# Shaping a minibinder against a RelE/ParE family toxin

A proline at the start of a short helix, the second of two in a row, gave this binding site a nonpolar ledge among basic side chains and serines. The target was a RelE/ParE family toxin from a type II toxin-antitoxin system, and the binder was a helical minibinder of 87 residues.

Target sequence: MAIKTFRQSWLEEFWHTGKHKRAPAELEARLLRKMDMLNRAAALKDLQAPPSNRLHALRGDREGQWAISVSGSWRLCFRFQAGDIFDLELVQYH

Starting binder: MITRREFDEFIDFLDQNYDLESLALFARSLARVDASVFDNDDLRDMAEAYFEYAYEQLGRDPRYAAEVELLRRHARRFEPFRPFFGF

Structure prediction before any mutation:
């Protein structure tokens, strides 16, 4: 499983460099760790661990997407196709 | 009392160390968490995920019977965790 595409160009830059001004400073290490989990998982079901991931399929306007929790109200949302991750984005829920 | 910031850091620890001993530490620590921490939906959801996991995993090993009882007592006192007894 690998991250193939990003919905947010800043998140793609952050993934490749490890820093970006738009990444919250306290979130950087956890965000990188969660993205590394996405890029290294053998199967989607492996993302059920750690339990804080709260891996779930999204519905409605985001049908066809999955989410894992990062911290606070932040989620990584993505599509899973052909064994890989697409359209990865960081979303904050209110 | 364990504050919101300290509990968030503890979740980071658990995400990287979720073996039986770390889950037992979680079970023993819950009573010290400030109740206001769970007013935050995301921290509450993460706590519930680890509560469910700890109850399941520790419950399989009699060495951790005391920690299982702590989890059971905590769920009785804090309504957000009560659904775990409804399986």
């Amino acid at each position: 499983m690998a991250i193939k595409t990003f919905r947010q160009s800043w998140l793609e830059e952050f993934w490749h460099t490890g820093k970006h001004k738009r990444a919250p400073a306290e979130l950087e290490a956890r965000l990188l760790r969660k993205m590394d989990m996405l890029n290294r998982a053998a199967a989607l079901k492996d993302l059920q661990a750690p339990p804080s991931n709260r891996l779930h399929a999204l519905r409605g306007d985001r049908e066809g997407q999955w989410a894992i929790s990062v911290s606070g109200s932040w989620r990584l949302c993505f599509r899973f196709q052909a064994g890989d991750i697409f359209d990865l984005e960081l979303v904050q829920y209110h | 009392m364990i504050t919101r910031r300290e509990f968030d850091e503890f979740i980071d620890f658990l995400d990287q160390n979720y073996d039986l001993e770390s889950l037992a530490l979680f079970a023993r620590s819950l009573a010290r968490v400030d109740a206001s921490v769970f007013d935050n939906d995301d921290l509450r959801d993460m706590a519930e995920a680890y509560f469910e996991y700890a109850y399941e995993q520790l419950g399989r090993d009699p060495r951790y019977a005391a920690e299982v009882e702590l989890l059971r007592r905590h769920a009785r006192r804090f309504e957000p965790f009560r659904p775990f007894f409804g399986f």

Binder helix 1 presented aspartates to target R30, R33 and K34. Helix 4 lay across that proline, target P51, and reached toward target R54 and S71. All structures and outcomes here were computed, and none was confirmed by experiment. Each candidate was made by editing the incumbent, the best binder so far, and was compared with it.

## The contact faces of helices 1 and 4

The edit Q16->L replaced a helix 1 glutamine that rested against target R33. For this variant, predicted affinity stayed about level, and the incumbent remained. Leucine made the same contact, suggesting that the amide mattered little.

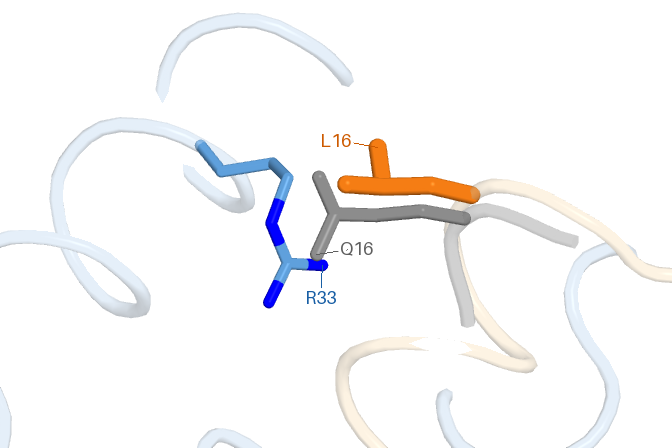
Q16->L beside target R33, with the old side chain gray, the new one orange and target residues blue. Throughout, dashed lines are the polar contacts of just the one model drawn; only those that persist from model to model count as bonds in the text.

On helix 4, M46->F changed a methionine lying against target S52 and S71. Carrying it, the binder was predicted to bind better and became the incumbent. Phenylalanine kept those contacts and added target S69, so its broad, rigid ring probably filled the space more fully.

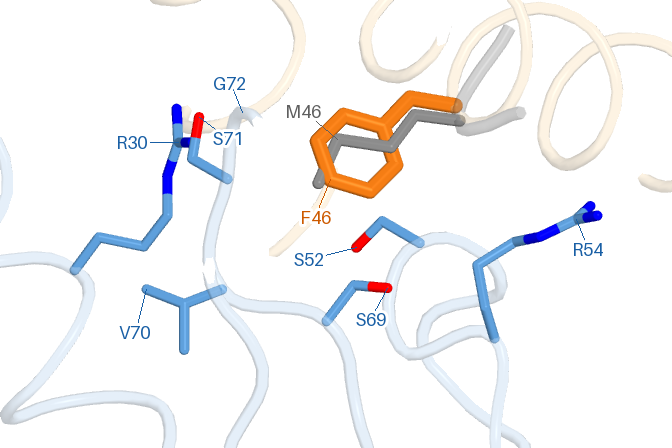
M46->F among target S52, S69 and S71.

D8->L removed a helix 1 aspartate that formed a salt bridge and a backbone hydrogen bond with target R30. With this edit, the binder was expected to bind less readily. Leucine found no stable partner, and a new bridge from binder D15 to target R30 apparently failed to compensate.

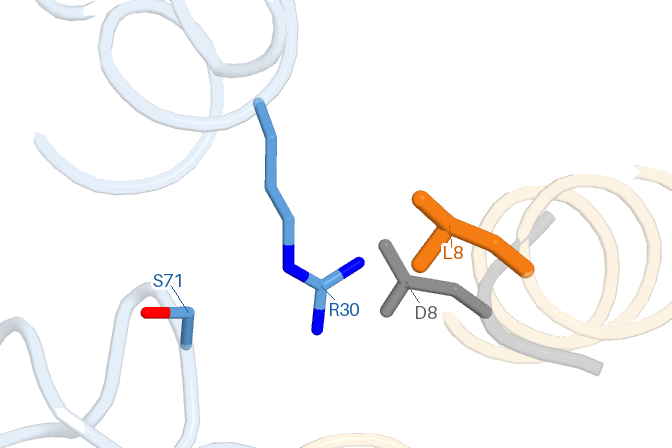
D8->L near target R30 and S71.

Y50->A shortened a helix 4 tyrosine that covered target P51 and S52. Set against the incumbent, the candidate was predicted to bind far more weakly. It could not be placed reliably on the target. Aromatic rings stack well on proline, and a methyl group probably left too little surface.

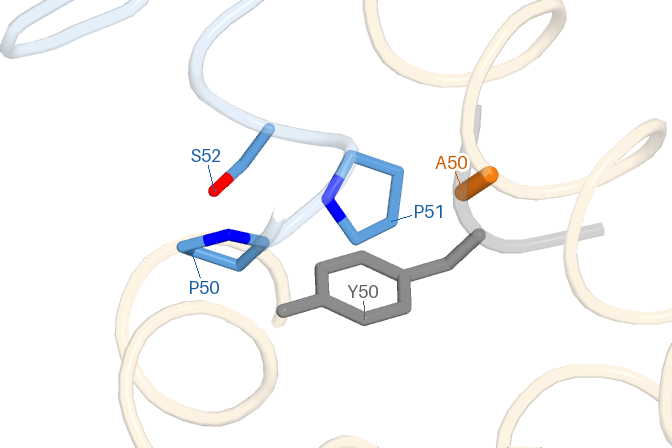
Y50->A beside target P50, P51 and S52.

The next candidate paired D8->Q, at the bridge to target R30, with Y53->W, at another helix 4 tyrosine touching target P51. Introduced together, the edits were a large setback for computed binding. No dependable arrangement emerged. Lost charge, added bulk or both could have been responsible.

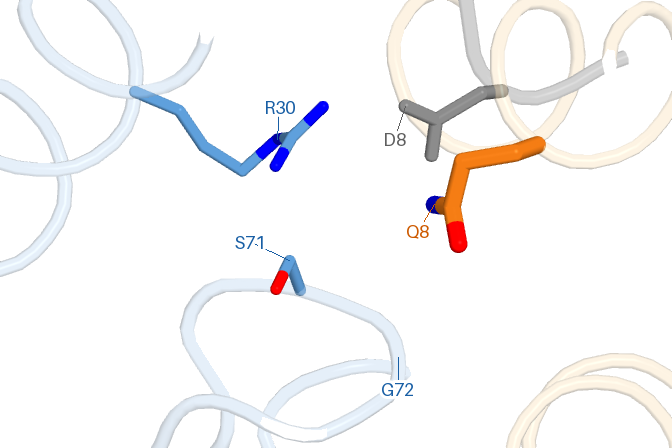
D8->Q near target R30, S71 and G72.

Y50->M and Y53->I exchanged both tyrosines around target P51 for nonaromatic side chains. The pair pushed predicted binding sharply downward. The binder's position became uncertain, suggesting that hydrophobicity alone could not replace the rings, although neither edit was isolated.

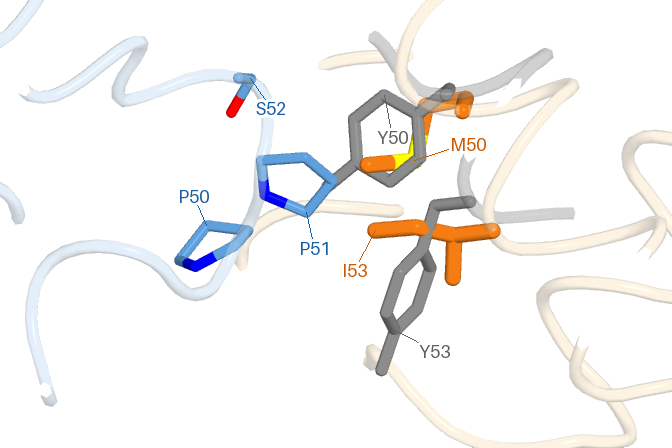
Y50->M and Y53->I around target P50, P51 and S52.

D8->A removed the carboxylate facing target R30, while Y50->F removed the hydroxyl from the ring over target P51 and S52. For this variant, predicted affinity fell. Binder F50 preserved the packing, but A8 only grazed target R30. Binder F46 also lost target S69, while D15 gained a bridge to target R33. The earlier leucine result made the lost D8 charge a plausible cause, without clearing Y50->F.

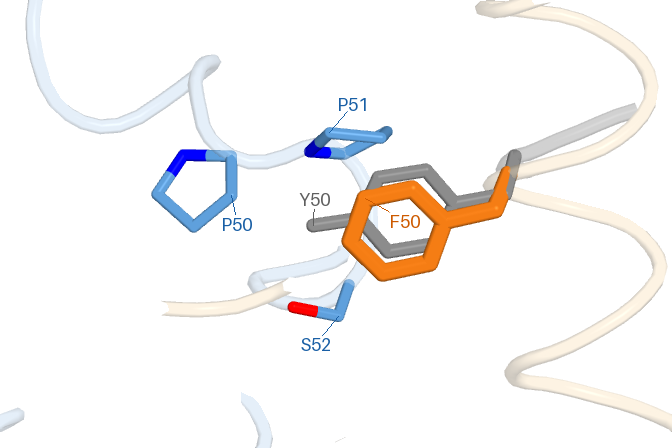
Y50->F beside target P50, P51 and S52.

F46->Q put an amide where the binder's ring met target S52, S69 and S71. Carrying it, the binder was modelled to bind far worse than the incumbent. Glutamine merely brushed target S52, S71 and G72, probably because a flexible, polar chain could not reproduce the ring's packing.

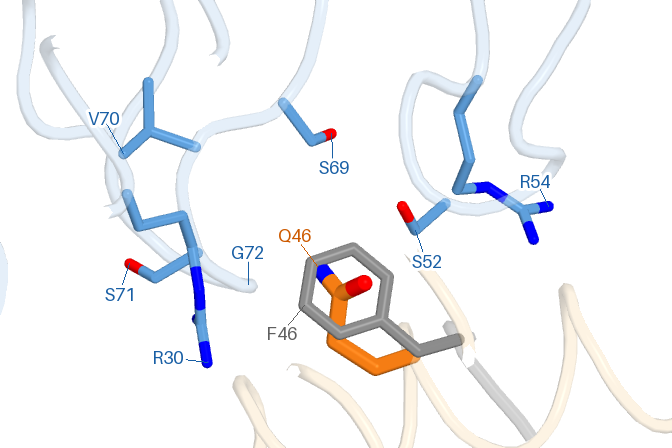
F46->Q among target S52, S69, S71 and G72.

## The basic rim and the neighbouring packing surface

D45->K reversed a helix 4 charge that, in the incumbent, lay just within reach of target R54. The binder was now expected to bind less readily. Lysine leaned against R54 but came close to target R75, making repulsion between positive charges a likely reason.

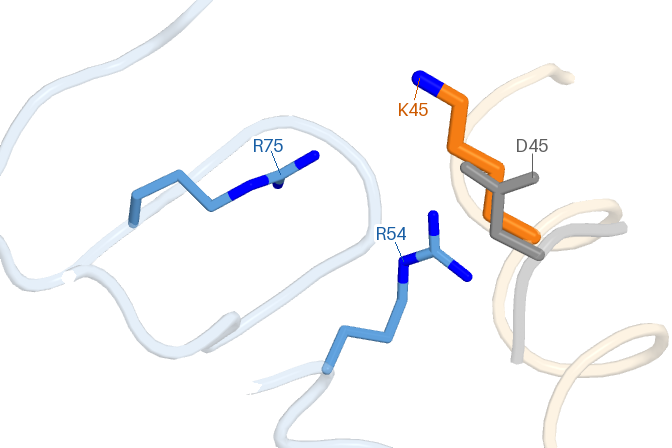
D45->K near target R54 and R75.

D15->G came with D45->M. Binder D15 had bridged to target K34, touched target P50 and hydrogen-bonded to target S52, whereas D45 had only skimmed target R54. Against the incumbent, the candidate's predicted binding was far weaker. No trustworthy complex emerged. Losing the well-connected D15 seemed the likelier cause, especially as glycine can loosen a helix, but the edits were not separated.

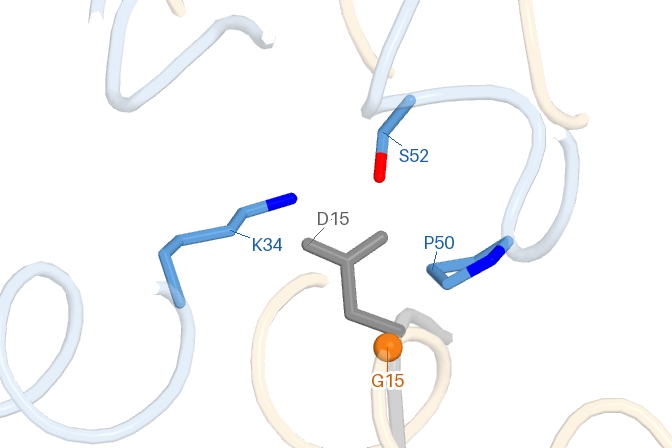
D15->G beside target K34, P50 and S52.

Y50->I placed a branched aliphatic side chain where tyrosine had covered target P51 and S52. Introduced alone, it was a major setback for predicted binding. As with alanine, the binder had no convincing placement, which suggested that this position needed a flat ring.

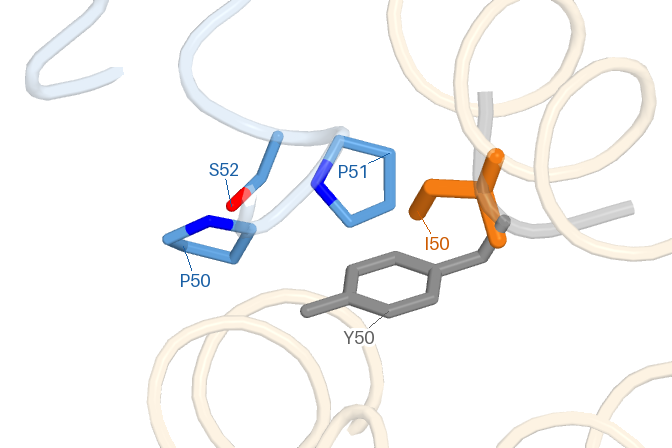
Y50->I beside target P50, P51 and S52.

Q16->E added a charge at the contact with target R33, and F46->M restored the original methionine where the ring met target S52, S69 and S71. Together they pushed computed binding downward. Binder E16 bridged to target R33, binder E48 bridged to target R54, and binder D42 gained hydrogen bonds to target S71 and S73. Methionine, however, no longer reached S69. Given the earlier single edit at position 46, poorer packing probably outweighed these polar gains.

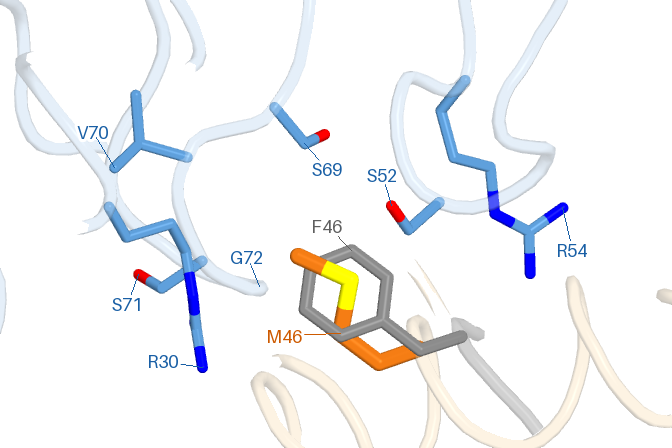
F46->M among target S52, S69 and S71.

D12->A removed the helix 1 aspartate that bridged target R30 and R33. For this variant, predicted affinity fell steeply. The binding geometry was left unresolved, consistent with this carboxylate anchoring helix 1 between the arginines.

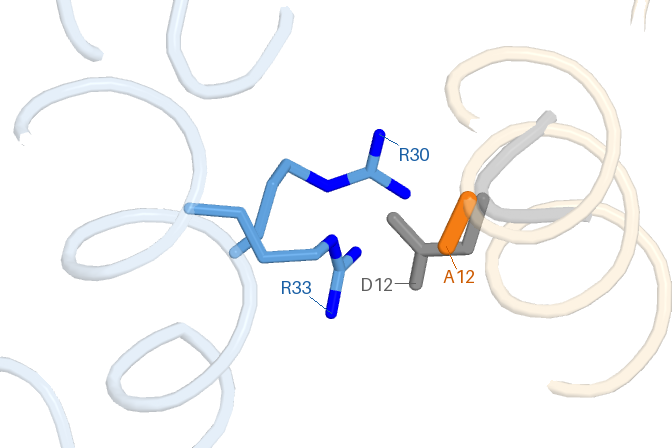
D12->A beside target R30 and R33.

## Helix 4 and the segment leading into it

A35->D changed a helix 3 residue with no lasting target contact. It came with D42->G, at a helix 4 aspartate that touched target G72 and hydrogen-bonded to the backbone of target S73. Carrying both, the binder was predicted to bind better and became the incumbent. Binder D35 found no steady partner and G42 scarcely met target G72, so the contacts did not explain the gain, and neither edit could claim it alone.

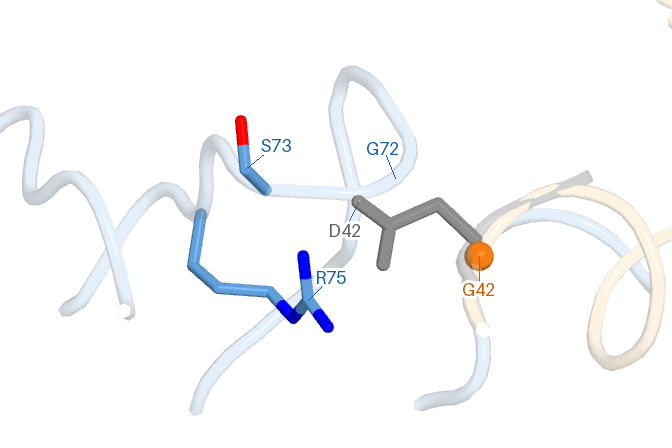
D42->G near target G72, S73 and R75.

D12->Q neutralized the partner of target R30 and R33, while F46->D replaced the ring against target S52, S69 and S71. So edited, the binder was expected to bind far less readily. Binder Q12 hardly reached its arginines, and D46 traded packing for bridges to target R30 and R54. Binder D8 lost its backbone hydrogen bond to target R30, and binder A49 lost contact with target R54. The new bridges apparently could not repay these losses.

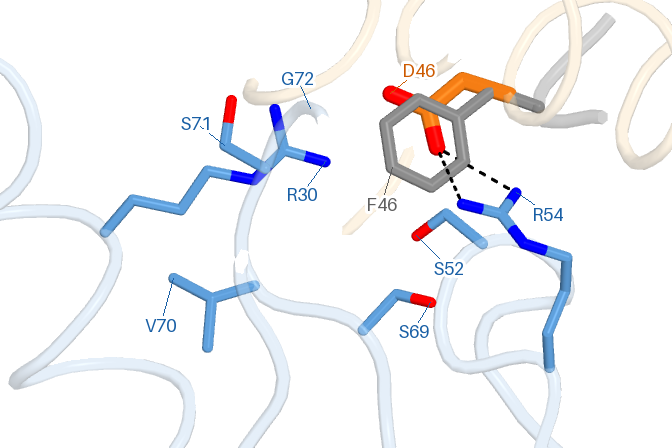
F46->D among target R30, S52, R54, S69 and S71.

A49->D enlarged a helix 4 alanine tucked against target P51 and R54. Compared with the incumbent, the candidate was modelled to bind far more weakly. No reliable fit was found. Despite the nearby arginine, this spot probably lacked room for a carboxylate and the water around it.

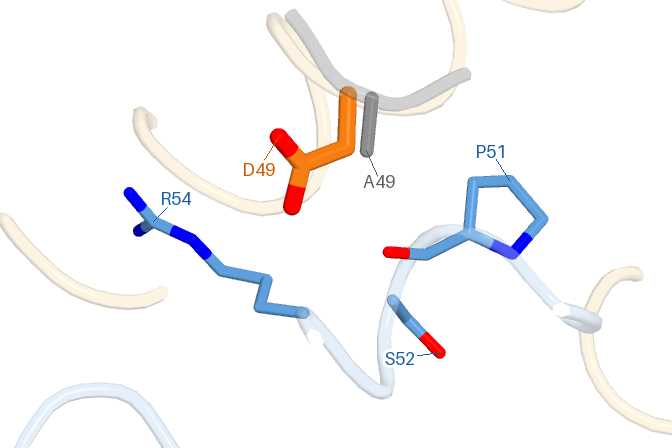
Binder A49->D beside target P51, S52 and R54.

N40->D altered an asparagine in the loop before helix 4, which had no consistent contact with the target. Introduced into this binder, it improved predicted binding and was kept in a new incumbent. Aspartate made no steady contact either. Long-range attraction to the basic site was possible, but the contacts offered no explanation.

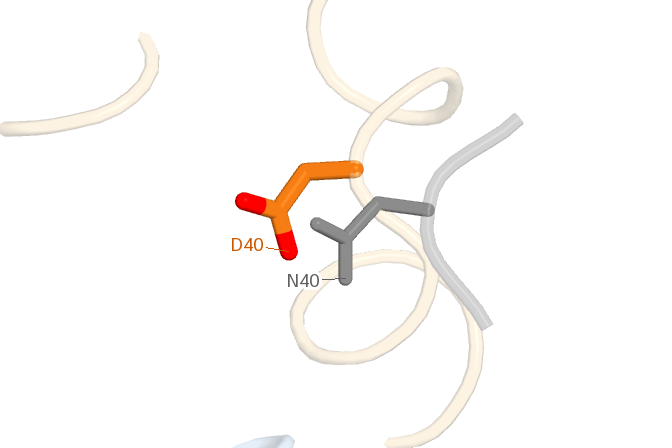
N40->D, with no target residue close enough to be drawn.

F46->Y added a hydroxyl to the ring lying against target S52, S69 and S71. The edit pushed predicted binding far downward. Tyrosine still rested on target S52 and S71, and it formed hydrogen bonds to S69 and to the backbone of target V70 and S71. These contacts did not account for the loss. Stripping water from the hydroxyl may have cost more than the bonds returned, in keeping with the poor showing of other polar residues here.

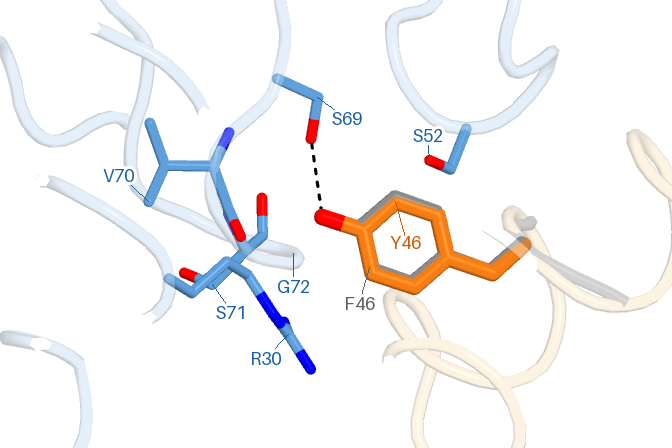
F46->Y among target S52, S69, V70 and S71.

## The whole interface

The best design carried A35->D, N40->D, D42->G and M46->F, and was predicted to bind far better than the starting binder, with a confidently modelled interface.

Final binder: MITRREFDEFIDFLDQNYDLESLALFARSLARVDDSVFDDDGLRDFAEAYFEYAYEQLGRDPRYAAEVELLRRHARRFEPFRPFFGF

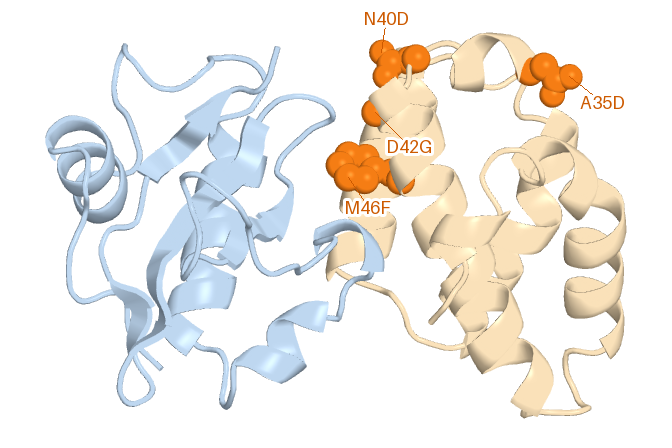
The final complex, with the target pale blue, the binder pale orange and side chains that differ from the start as orange spheres.

The predictions favored an acidic helix 1, with binder D8, D12 and D15 facing target R30, R33 and K34, while position 16 tolerated leucine. On helix 4 they favored nonpolar phenylalanine at 46 against the target's serines, a small alanine at 49, and an aromatic ring at 50 over target P51. Binder Y53 shared that proline, although it, like D15, was never edited alone. At the margins, aspartate suited positions 40 and 45, and D35 with G42 helped as a pair.

The changes to avoid were removing the helix 1 carboxylates, losing the ring at 50, placing a positive charge at 45, and putting polar groups at 46 or a carboxylate at 49. Added hydrogen bonds and salt bridges did not make up for disturbing this nonpolar packing.